# Editing a 68-residue minibinder against FlgB

The target is the flagellar basal body rod protein FlgB from an unclassified Solimonas.

Target sequence: MSDPLSSVTFDLALASLDLSMARHRLIAANIANHATAGYEPQRLDFESHLAAINASAQAGAPQADVREQLRALVEGLPVEAQGGQTVQLDDEINQLLTNTLHYNAVLTGLGKLGALNKIAIDGAP

Starting binder: DIREVIIEIFILFRRARRIIRRARDGDDDDDDESDAYDEFMEDVEDIVEDMGDDGRRLADLFRRLIRR

Modelled complex:
């Protein structure tokens, strides 16, 4: 598994999945603390950061630079506390669903890339 | 129960991460690269299906919540 699945696209997908896992944990914590006095919900919004890195890659940035940007994003986790806000369960469940759907879409895309790579290997009839 | 769905989704996330890391880091000694892709795609399809089911459960829970 070396060609398209070892490219910058694969690295972007892994970063997206790692960030989605972290976001899942934050949403779960918000939900678990919805009745906790003084708890302020936390958010992790990473899609614009990923889009910027992807745009850099499309513009021809070296793979090593793109990988470092992705690593820094995953390690930095741009978590923001929502000061003065309380947990709204309907909002949190909607965020949980949205995060799950985004993760599912990324995984589906990787599966399609795998299918295309297999066709190239087999010389599809 | 929403806690159950949250845990199930997290387990699927961890499973997907393992499958993707295995695919990225792949053993170059693998005798049949085409079979490795088949296995990867099958694993992906299974996770996508299960995660879609959990998504529908979340949507149902959301609907029940806003009707209270």

All structures and binding changes described here are computed predictions, not measurements.

## Trial 1: Arg24→Leu and Ser34→Ile

Binding under Arg24→Leu and Ser34→Ile is predicted to be severely impaired. In the starting design, Arg24 on the binder's first helix rests against target Phe10, while Ser34 on the second hydrogen-bonds to target Lys118 and Asp122. Isoleucine has no hydroxyl to offer those partners, which may matter, but the variant cannot be placed reliably enough to tell. The starting design remains the current lead.

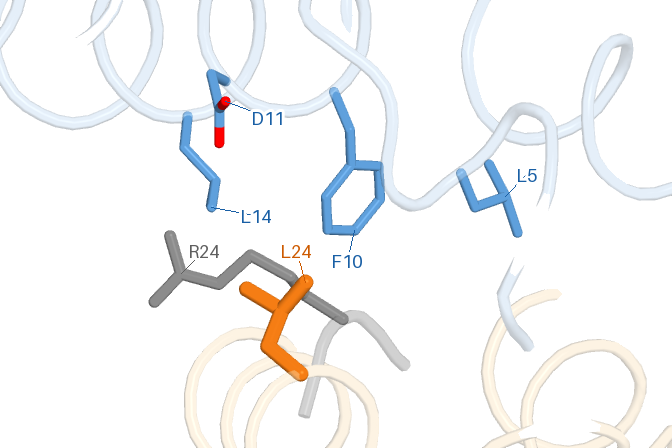
Arg24→Leu near target Phe10, Asp11 and Leu14, with the variant laid onto the earlier pose, the old side chain gray, the new one orange and target residues blue. The close-ups each come from a single predicted structure, whose polar contacts are dashed; the text counts only contacts that most of the models share.

## Trial 2: Glu33→Arg, Val48→Tyr and Leu65→Gln

These three second-helix edits greatly destabilize the modelled complex and are dropped. Binder Glu33 had hydrogen-bonded to the backbone of target Met1, Val48 had sat against target Asn104 and Leu107, and Leu65 against target Leu89 and Asp90. Charge reversal, added bulk and lost hydrophobic surface are all plausible costs, but no dependable pose emerges to distinguish them.

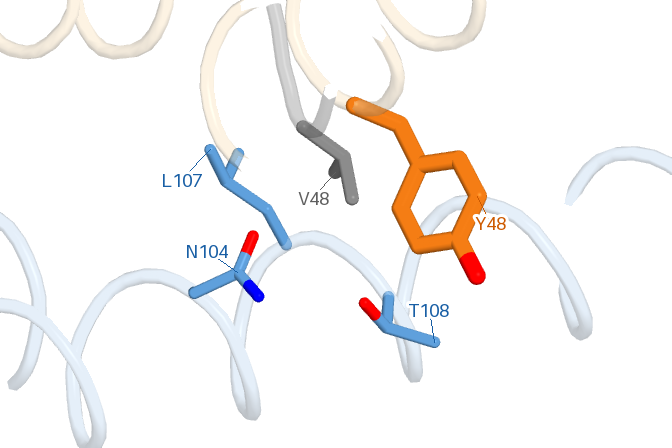
Val48→Tyr beside target Asn104, Leu107 and Thr108.

## Trial 3: Met41→Leu, Phe62→Tyr and Leu65→Tyr

Here's what these edits do to the binder: they raise its predicted affinity. Leu41 keeps methionine's contacts with target Gly114 and Ala115, and trades Lys118 for Gly111. Glycine and alanine leave a shallow patch on a helix, which a compact, branched side chain may cover well.

Near the binder's C-terminus, Tyr62 retains target Asp90 and Ile93, while Tyr65 adds Ile93 to leucine's contacts with Leu89 and Asp90. Tyrosine plausibly suits this mix of greasy and charged surface. The first helix adjusts too, with binder Phe13 losing a backbone hydrogen bond to target Tyr103 but reaching Leu17 and Ser20. No single edit can take the credit, and all three enter the current lead.

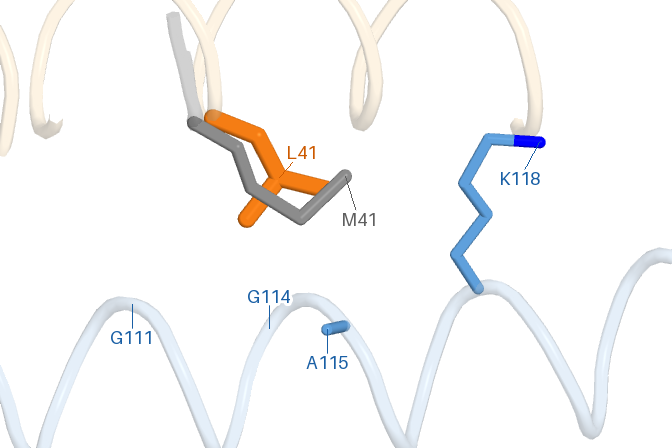
Met41→Leu beside target Gly111, Gly114, Ala115 and Lys118.

## Trial 4: Ser34→Ala, Leu58→Met and Ile66→Pro

Predicted binding with this trio is much weaker, and the current lead stands. Ala34 gives up serine's hydrogen bonds to target Lys118 and Asp122. Met58 touches target Leu96 and Leu97, as leucine did. Pro66 loses a marginal contact with target Asp90 and may fray the end of the binder's second helix. The missing hydrogen bonds are the clearest loss, though not necessarily the only cause.

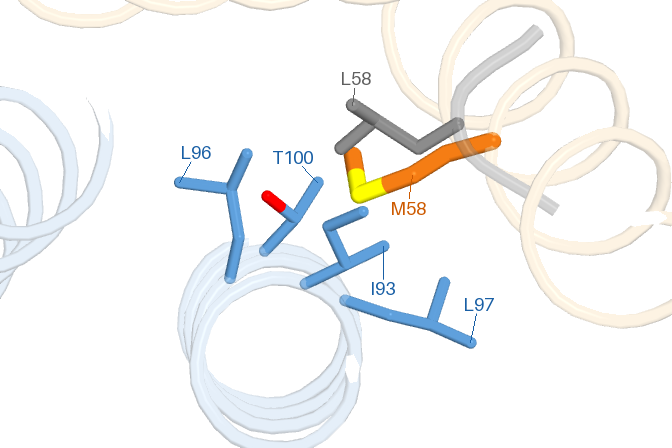
Leu58→Met among target Ile93, Leu96, Leu97 and Thr100.

## Trial 5: Arg14→Gln and Met51→Leu

Together, Arg14→Gln and Met51→Leu stabilize the predicted complex. Binder position 14, on the first helix, only grazes target Met21 before and after. Its arginine lay near target Arg25 in the starting design, so a neutral glutamine may ease some repulsion.

On the second helix, Leu51 keeps target Asn104 and exchanges Thr100 for Tyr103, putting a branched hydrocarbon against an aromatic residue. Binder Phe13 regains its backbone hydrogen bond to that tyrosine while releasing target Leu17 and Ser20, and binder Ala16 touches the tyrosine again. Better packing around Tyr103 is a reasonable reading, although the edits are not tested apart. Both join the current lead.

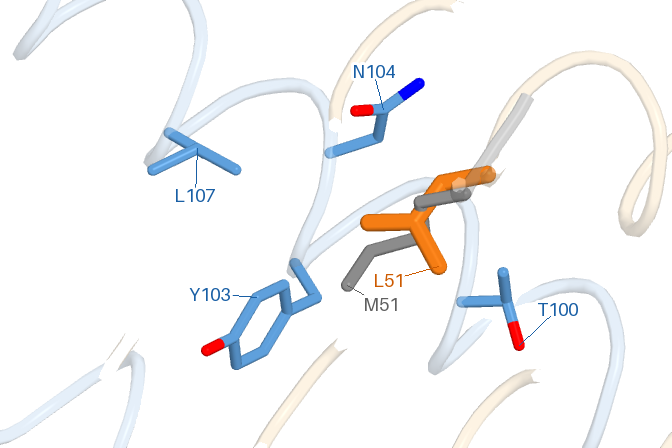
Met51→Leu beside target Thr100, Tyr103, Asn104 and Leu107.

## Trial 6: Phe13→Leu, Val44→Ile and Val48→Lys

This combination sharply lowers predicted affinity and is set aside. Leu13 still meets target Met21, His24 and Tyr103, but without phenylalanine's broad ring or the backbone hydrogen bond to Tyr103. Ile44 stays on target Leu107. Lys48 also keeps Leu107, but swaps its packing and backbone hydrogen bond with target Asn104 for a hydrogen bond to Thr108. Thus the binder loosens its hold on two adjacent target residues, Tyr103 and Asn104, which may explain the drop.

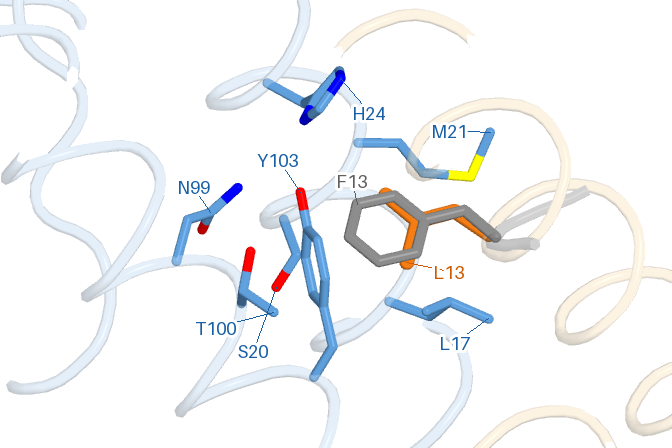
Phe13→Leu among target Met21, His24, Thr100 and Tyr103.

## Trial 7: Ile20→Val, Glu42→Asp and Val48→Lys

Under these edits, binding is expected to be impaired, so none is kept. Val20, on the binder's first helix, adds target Leu17 and Leu110 to isoleucine's contact with Leu14. Position 42 makes no lasting contact as either acid. Lys48 again leaves target Asn104 for Thr108, and binder Leu51 loses Asn104 too. The recurring lysine is a suspect, since it brings a long, charged chain to a site where valine sat close.

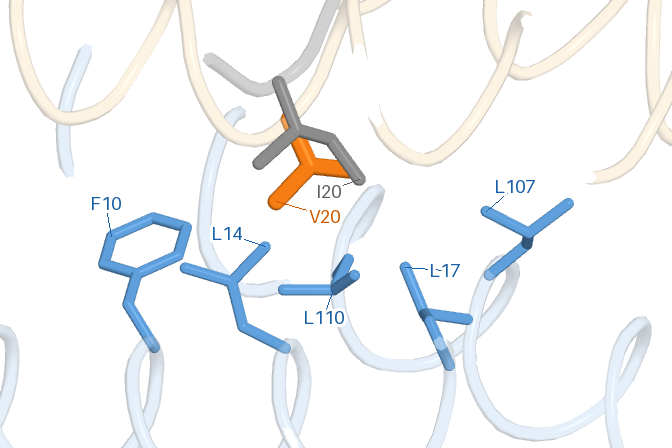
Ile20→Val near target Phe10, Leu14, Leu17 and Leu110.

## Trial 8: Ile6→His, Ile9→Asn and Phe13→Ile

The computed outcome of these first-helix edits is a far less stable complex, and they are discarded. In the current lead, all three binder residues engage target His24, with Ile6 also reaching Leu96, Ile9 reaching Thr100, and Phe13 reaching Met21 and Tyr103. Making two positions polar and removing the ring from the third probably spoils a continuous hydrophobic face. The variant's position is too uncertain to assign new contacts.

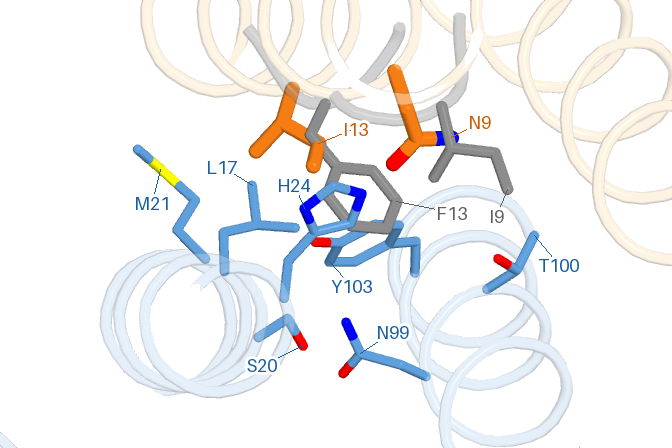
Phe13→Ile and Ile9→Asn near target Met21, His24, Thr100 and Tyr103.

## Trial 9: Ile6→Val and Phe13→Leu

Ile6→Val with Phe13→Leu cuts predicted affinity steeply, leaving the current lead in place. The shorter Val6 keeps its backbone hydrogen bond to target His24 but no longer reaches Leu96. Leu13 again lacks the bond to target Tyr103, and binder Ile9 slips off target Thr100. Both replacements are hydrophobic, so size and shape seem to matter here as well.

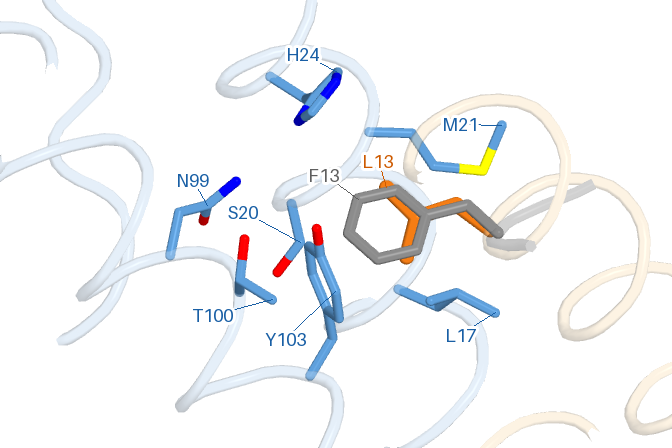
Phe13→Leu beside target Met21, His24 and Tyr103.

## Trial 10: Phe13→Leu and Val48→Lys

Modelled binding under this pair is heavily impaired, and neither edit is retained. Leu13 holds target Met21 and Tyr103 but loses His24 and the backbone hydrogen bond, while Lys48 again trades target Asn104 for Thr108. Leu13 has now accompanied large losses with and without Lys48, whereas Lys48 without Leu13 came with a smaller one. That points toward the missing ring, though Leu13 is never tried alone.

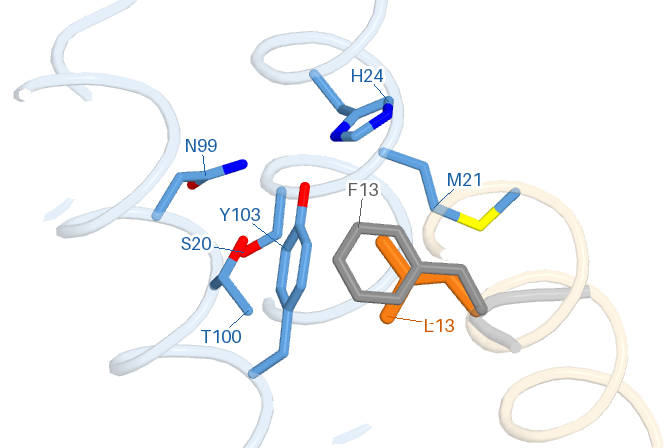
Phe13→Leu with target Ser20, Met21, His24 and Tyr103.

## Trial 11: Ile9→Ala and Phe10→Leu

Ile9→Ala and Phe10→Leu strongly destabilize the predicted complex and go no further. Binder Ile9 had bridged target His24 and Thr100, and binder Phe10 had covered target Met21, His24 and Arg25. Shrinking both presumably strips away much of the packing around His24, though the variant has no trustworthy pose to confirm it.

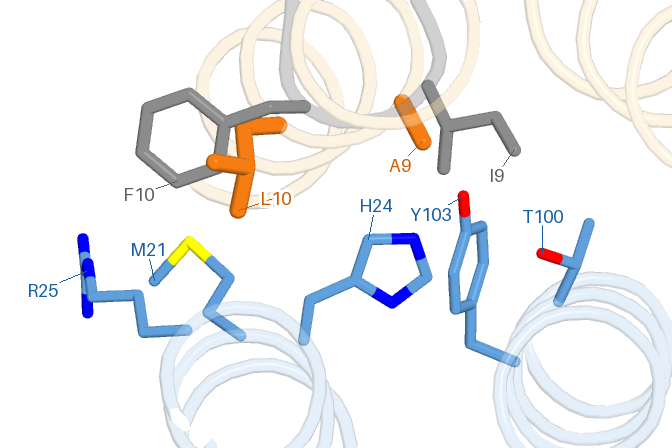
Phe10→Leu and Ile9→Ala near target Met21, His24, Arg25 and Thr100.

## Trial 12: Ser34→Asp, Ile47→Val and Leu58→Met

These edits leave the binder with much lower predicted affinity, and the current lead is unchanged. Asp34 forms a salt bridge with target Lys118, but puts a negative charge beside target Asp122, serine's hydrogen-bond partner. Repulsion may outweigh the new bridge. Val47 keeps target Leu107, and Met58 adds target Ile93 to Leu96 and Leu97, although binder Tyr65 loses Ile93.

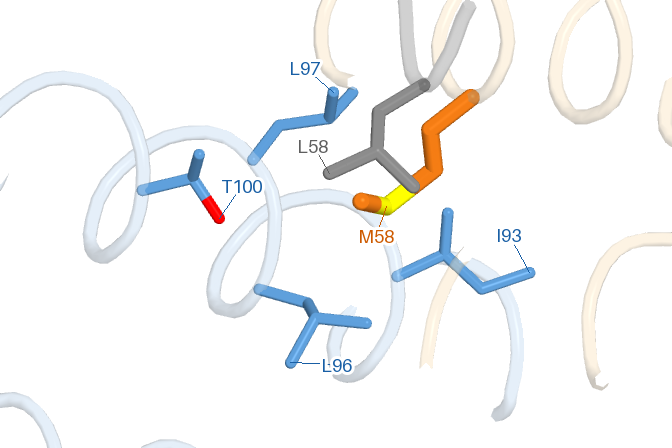
Leu58→Met beside target Ile93, Leu96 and Leu97.

## Trial 13: Arg24→Leu, Glu33→His and Leu58→Met

Binding with this set is computed to be far weaker, so it is dropped. In the current lead, binder Arg24 lies against target Phe10 and Leu14 and forms a salt bridge with Asp11. Leucine keeps only Phe10. His33 merely brushes target Ile121, where glutamate had packed, and binder Ser34 loses its bond to target Asp122. These polar losses offer an explanation. Met58 again gains target Ile93, so its contacts do not explain why it keeps appearing in weaker variants.

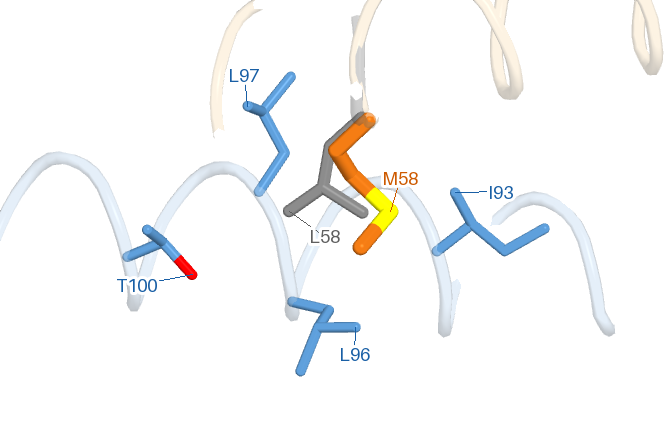
Leu58→Met with target Ile93, Leu96, Leu97 and Thr100.

## Trial 14: Ile6→Arg, Phe13→His and Leu58→Ile

The modelled complex is about as stable with these edits as without, and the current lead stays. The binder does shift, however. Arg6 loses the backbone bond to target His24 and the packing with Leu96, and only skims His24, Arg25 and Ala28. Ile58 also makes just glancing contacts.

His13 leaves target His24, but packs against Leu17, Asp18, Met21 and Tyr103 and hydrogen-bonds to Asp18 and Tyr103. Unlike leucine, histidine offers a flat ring with polar atoms, which may compensate for the packing lost elsewhere.

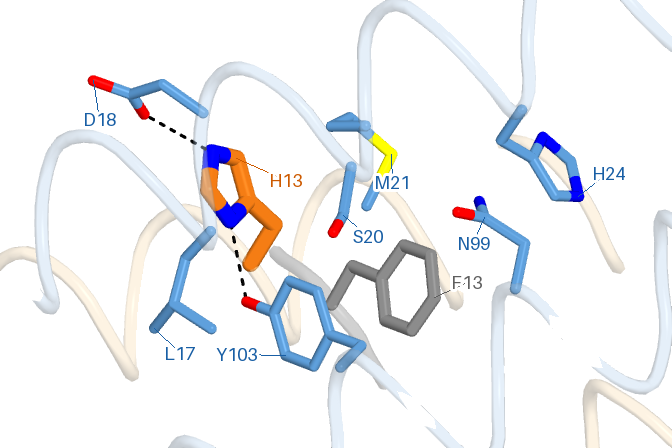
Phe13→His among target Leu17, Asp18, Met21 and Tyr103.

## Trial 15: Ile2→Val, Ala59→Leu and Tyr65→Glu

These substitutions keep predicted affinity roughly unchanged and are not adopted. Val2, at the start of the first helix, loosens isoleucine's grip on target Ile93 and Leu96, while Leu59 firms up a faint contact with target Leu97. Glu65 retains target Leu89 and Ile93 and adds Asp90, despite their shared charge. Either these positions are tolerant or gains and losses cancel.

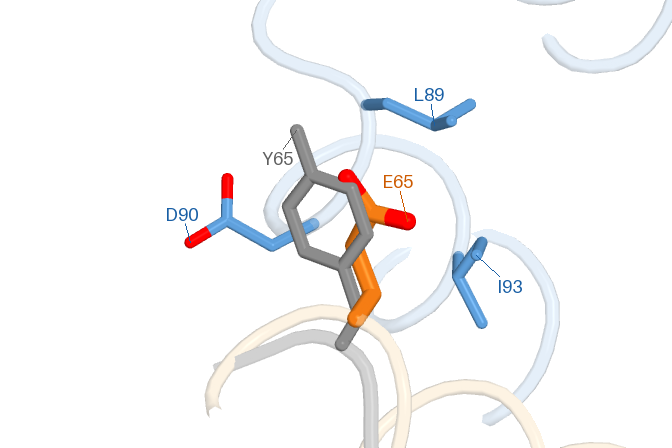
Tyr65→Glu beside target Leu89, Asp90 and Ile93.

## Trial 16: Ile20→Tyr and Glu33→His

Predicted binding under Ile20→Tyr and Glu33→His is greatly impaired, and both are discarded. Tyr20 keeps target Leu14, adds Leu17 and hydrogen-bonds to Asp18. His33, however, again has little hold on target Ile121. As in trial 13, the binder's Ser34 loses target Asp122, Tyr37 loses Gly114, and Val48 loses packing with Asn104. The repeated pattern suggests that His33 unsettles the second helix.

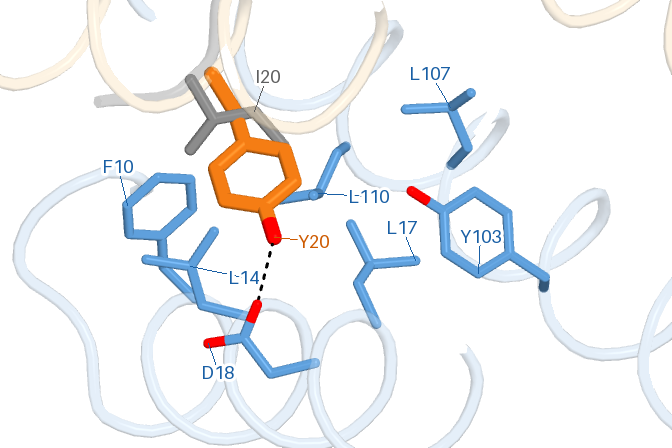
Ile20→Tyr near target Leu14, Leu17 and Asp18.

## Trial 17: Ile6→Tyr, Arg24→Pro and Ser34→Glu

The predicted result of these edits is a greatly destabilized complex, and none is carried forward. Tyr6 preserves isoleucine's interactions with target His24 and Leu96 and adds Ala28. Pro24 abandons all of arginine's contacts, including the salt bridge to target Asp11, and may distort the helix. Glu34 replaces the hydrogen bond to target Asp122 with a like-charge encounter, while binder Asp38 loses packing with target Lys118. Positions 24 and 34 look the likelier causes.

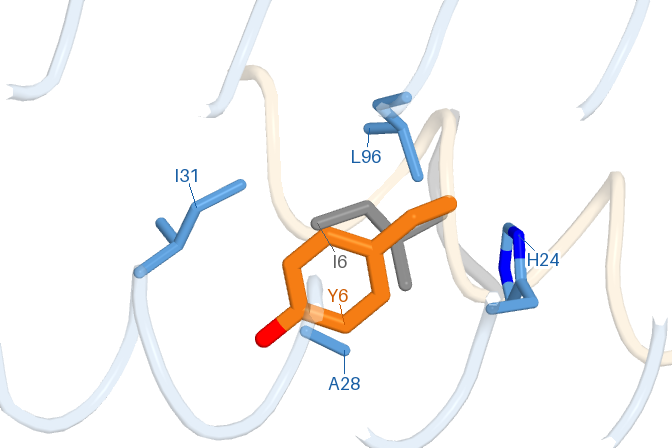
Ile6→Tyr beside target His24, Ala28, Ile31 and Leu96.

## The resulting design

The best design is the one from trial 5, carrying Arg14→Gln, Met41→Leu, Met51→Leu, Phe62→Tyr and Leu65→Tyr. It is predicted to bind far better than the starting design, with a confidently modelled interface.

Final binder: DIREVIIEIFILFQRARRIIRRARDGDDDDDDESDAYDEFLEDVEDIVEDLGDDGRRLADLYRRYIRR

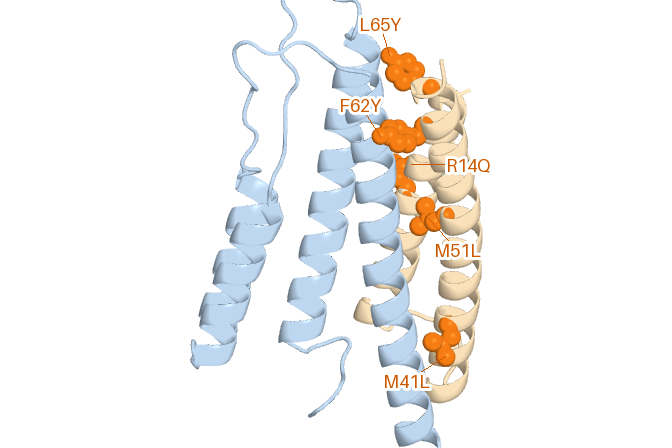
The whole final complex, with the target pale blue, the binder pale orange and side chains that differ from the start as orange spheres.

## What FlgB wants from a binder

On the binder's first helix, the predictions favor a substantial hydrophobic face of Ile6, Ile9, Phe10 and Phe13 against target Met21, His24, Leu96, Thr100 and Tyr103. Position 13 appears to need a ring, with histidine tolerated in one shifted pose.

On the second helix, they favor compact hydrophobic residues: Leu41 over target Gly111, Gly114 and Ala115, then Val44, Ile47, Val48 and Leu51 along target Tyr103, Asn104 and Leu107. Binder Leu58, Tyr62 and Tyr65 cover the target from Leu89 to Leu97, although position 65 also accepts glutamate in one combination.

The favored polar anchors pair binder Arg24 with target Asp11, Ser34 with Asp122, Tyr37 with Asn117, and Asp38 with Lys118. Every variant replacing binder Arg24, Glu33 or Ser34 has much weaker predicted binding.

The predictions argue against shrinking the first helix's hydrophobic face, placing an acid at binder position 34, or using lysine at 48 or methionine at 58. Because edits always came in groups, each of these preferences remains an inference.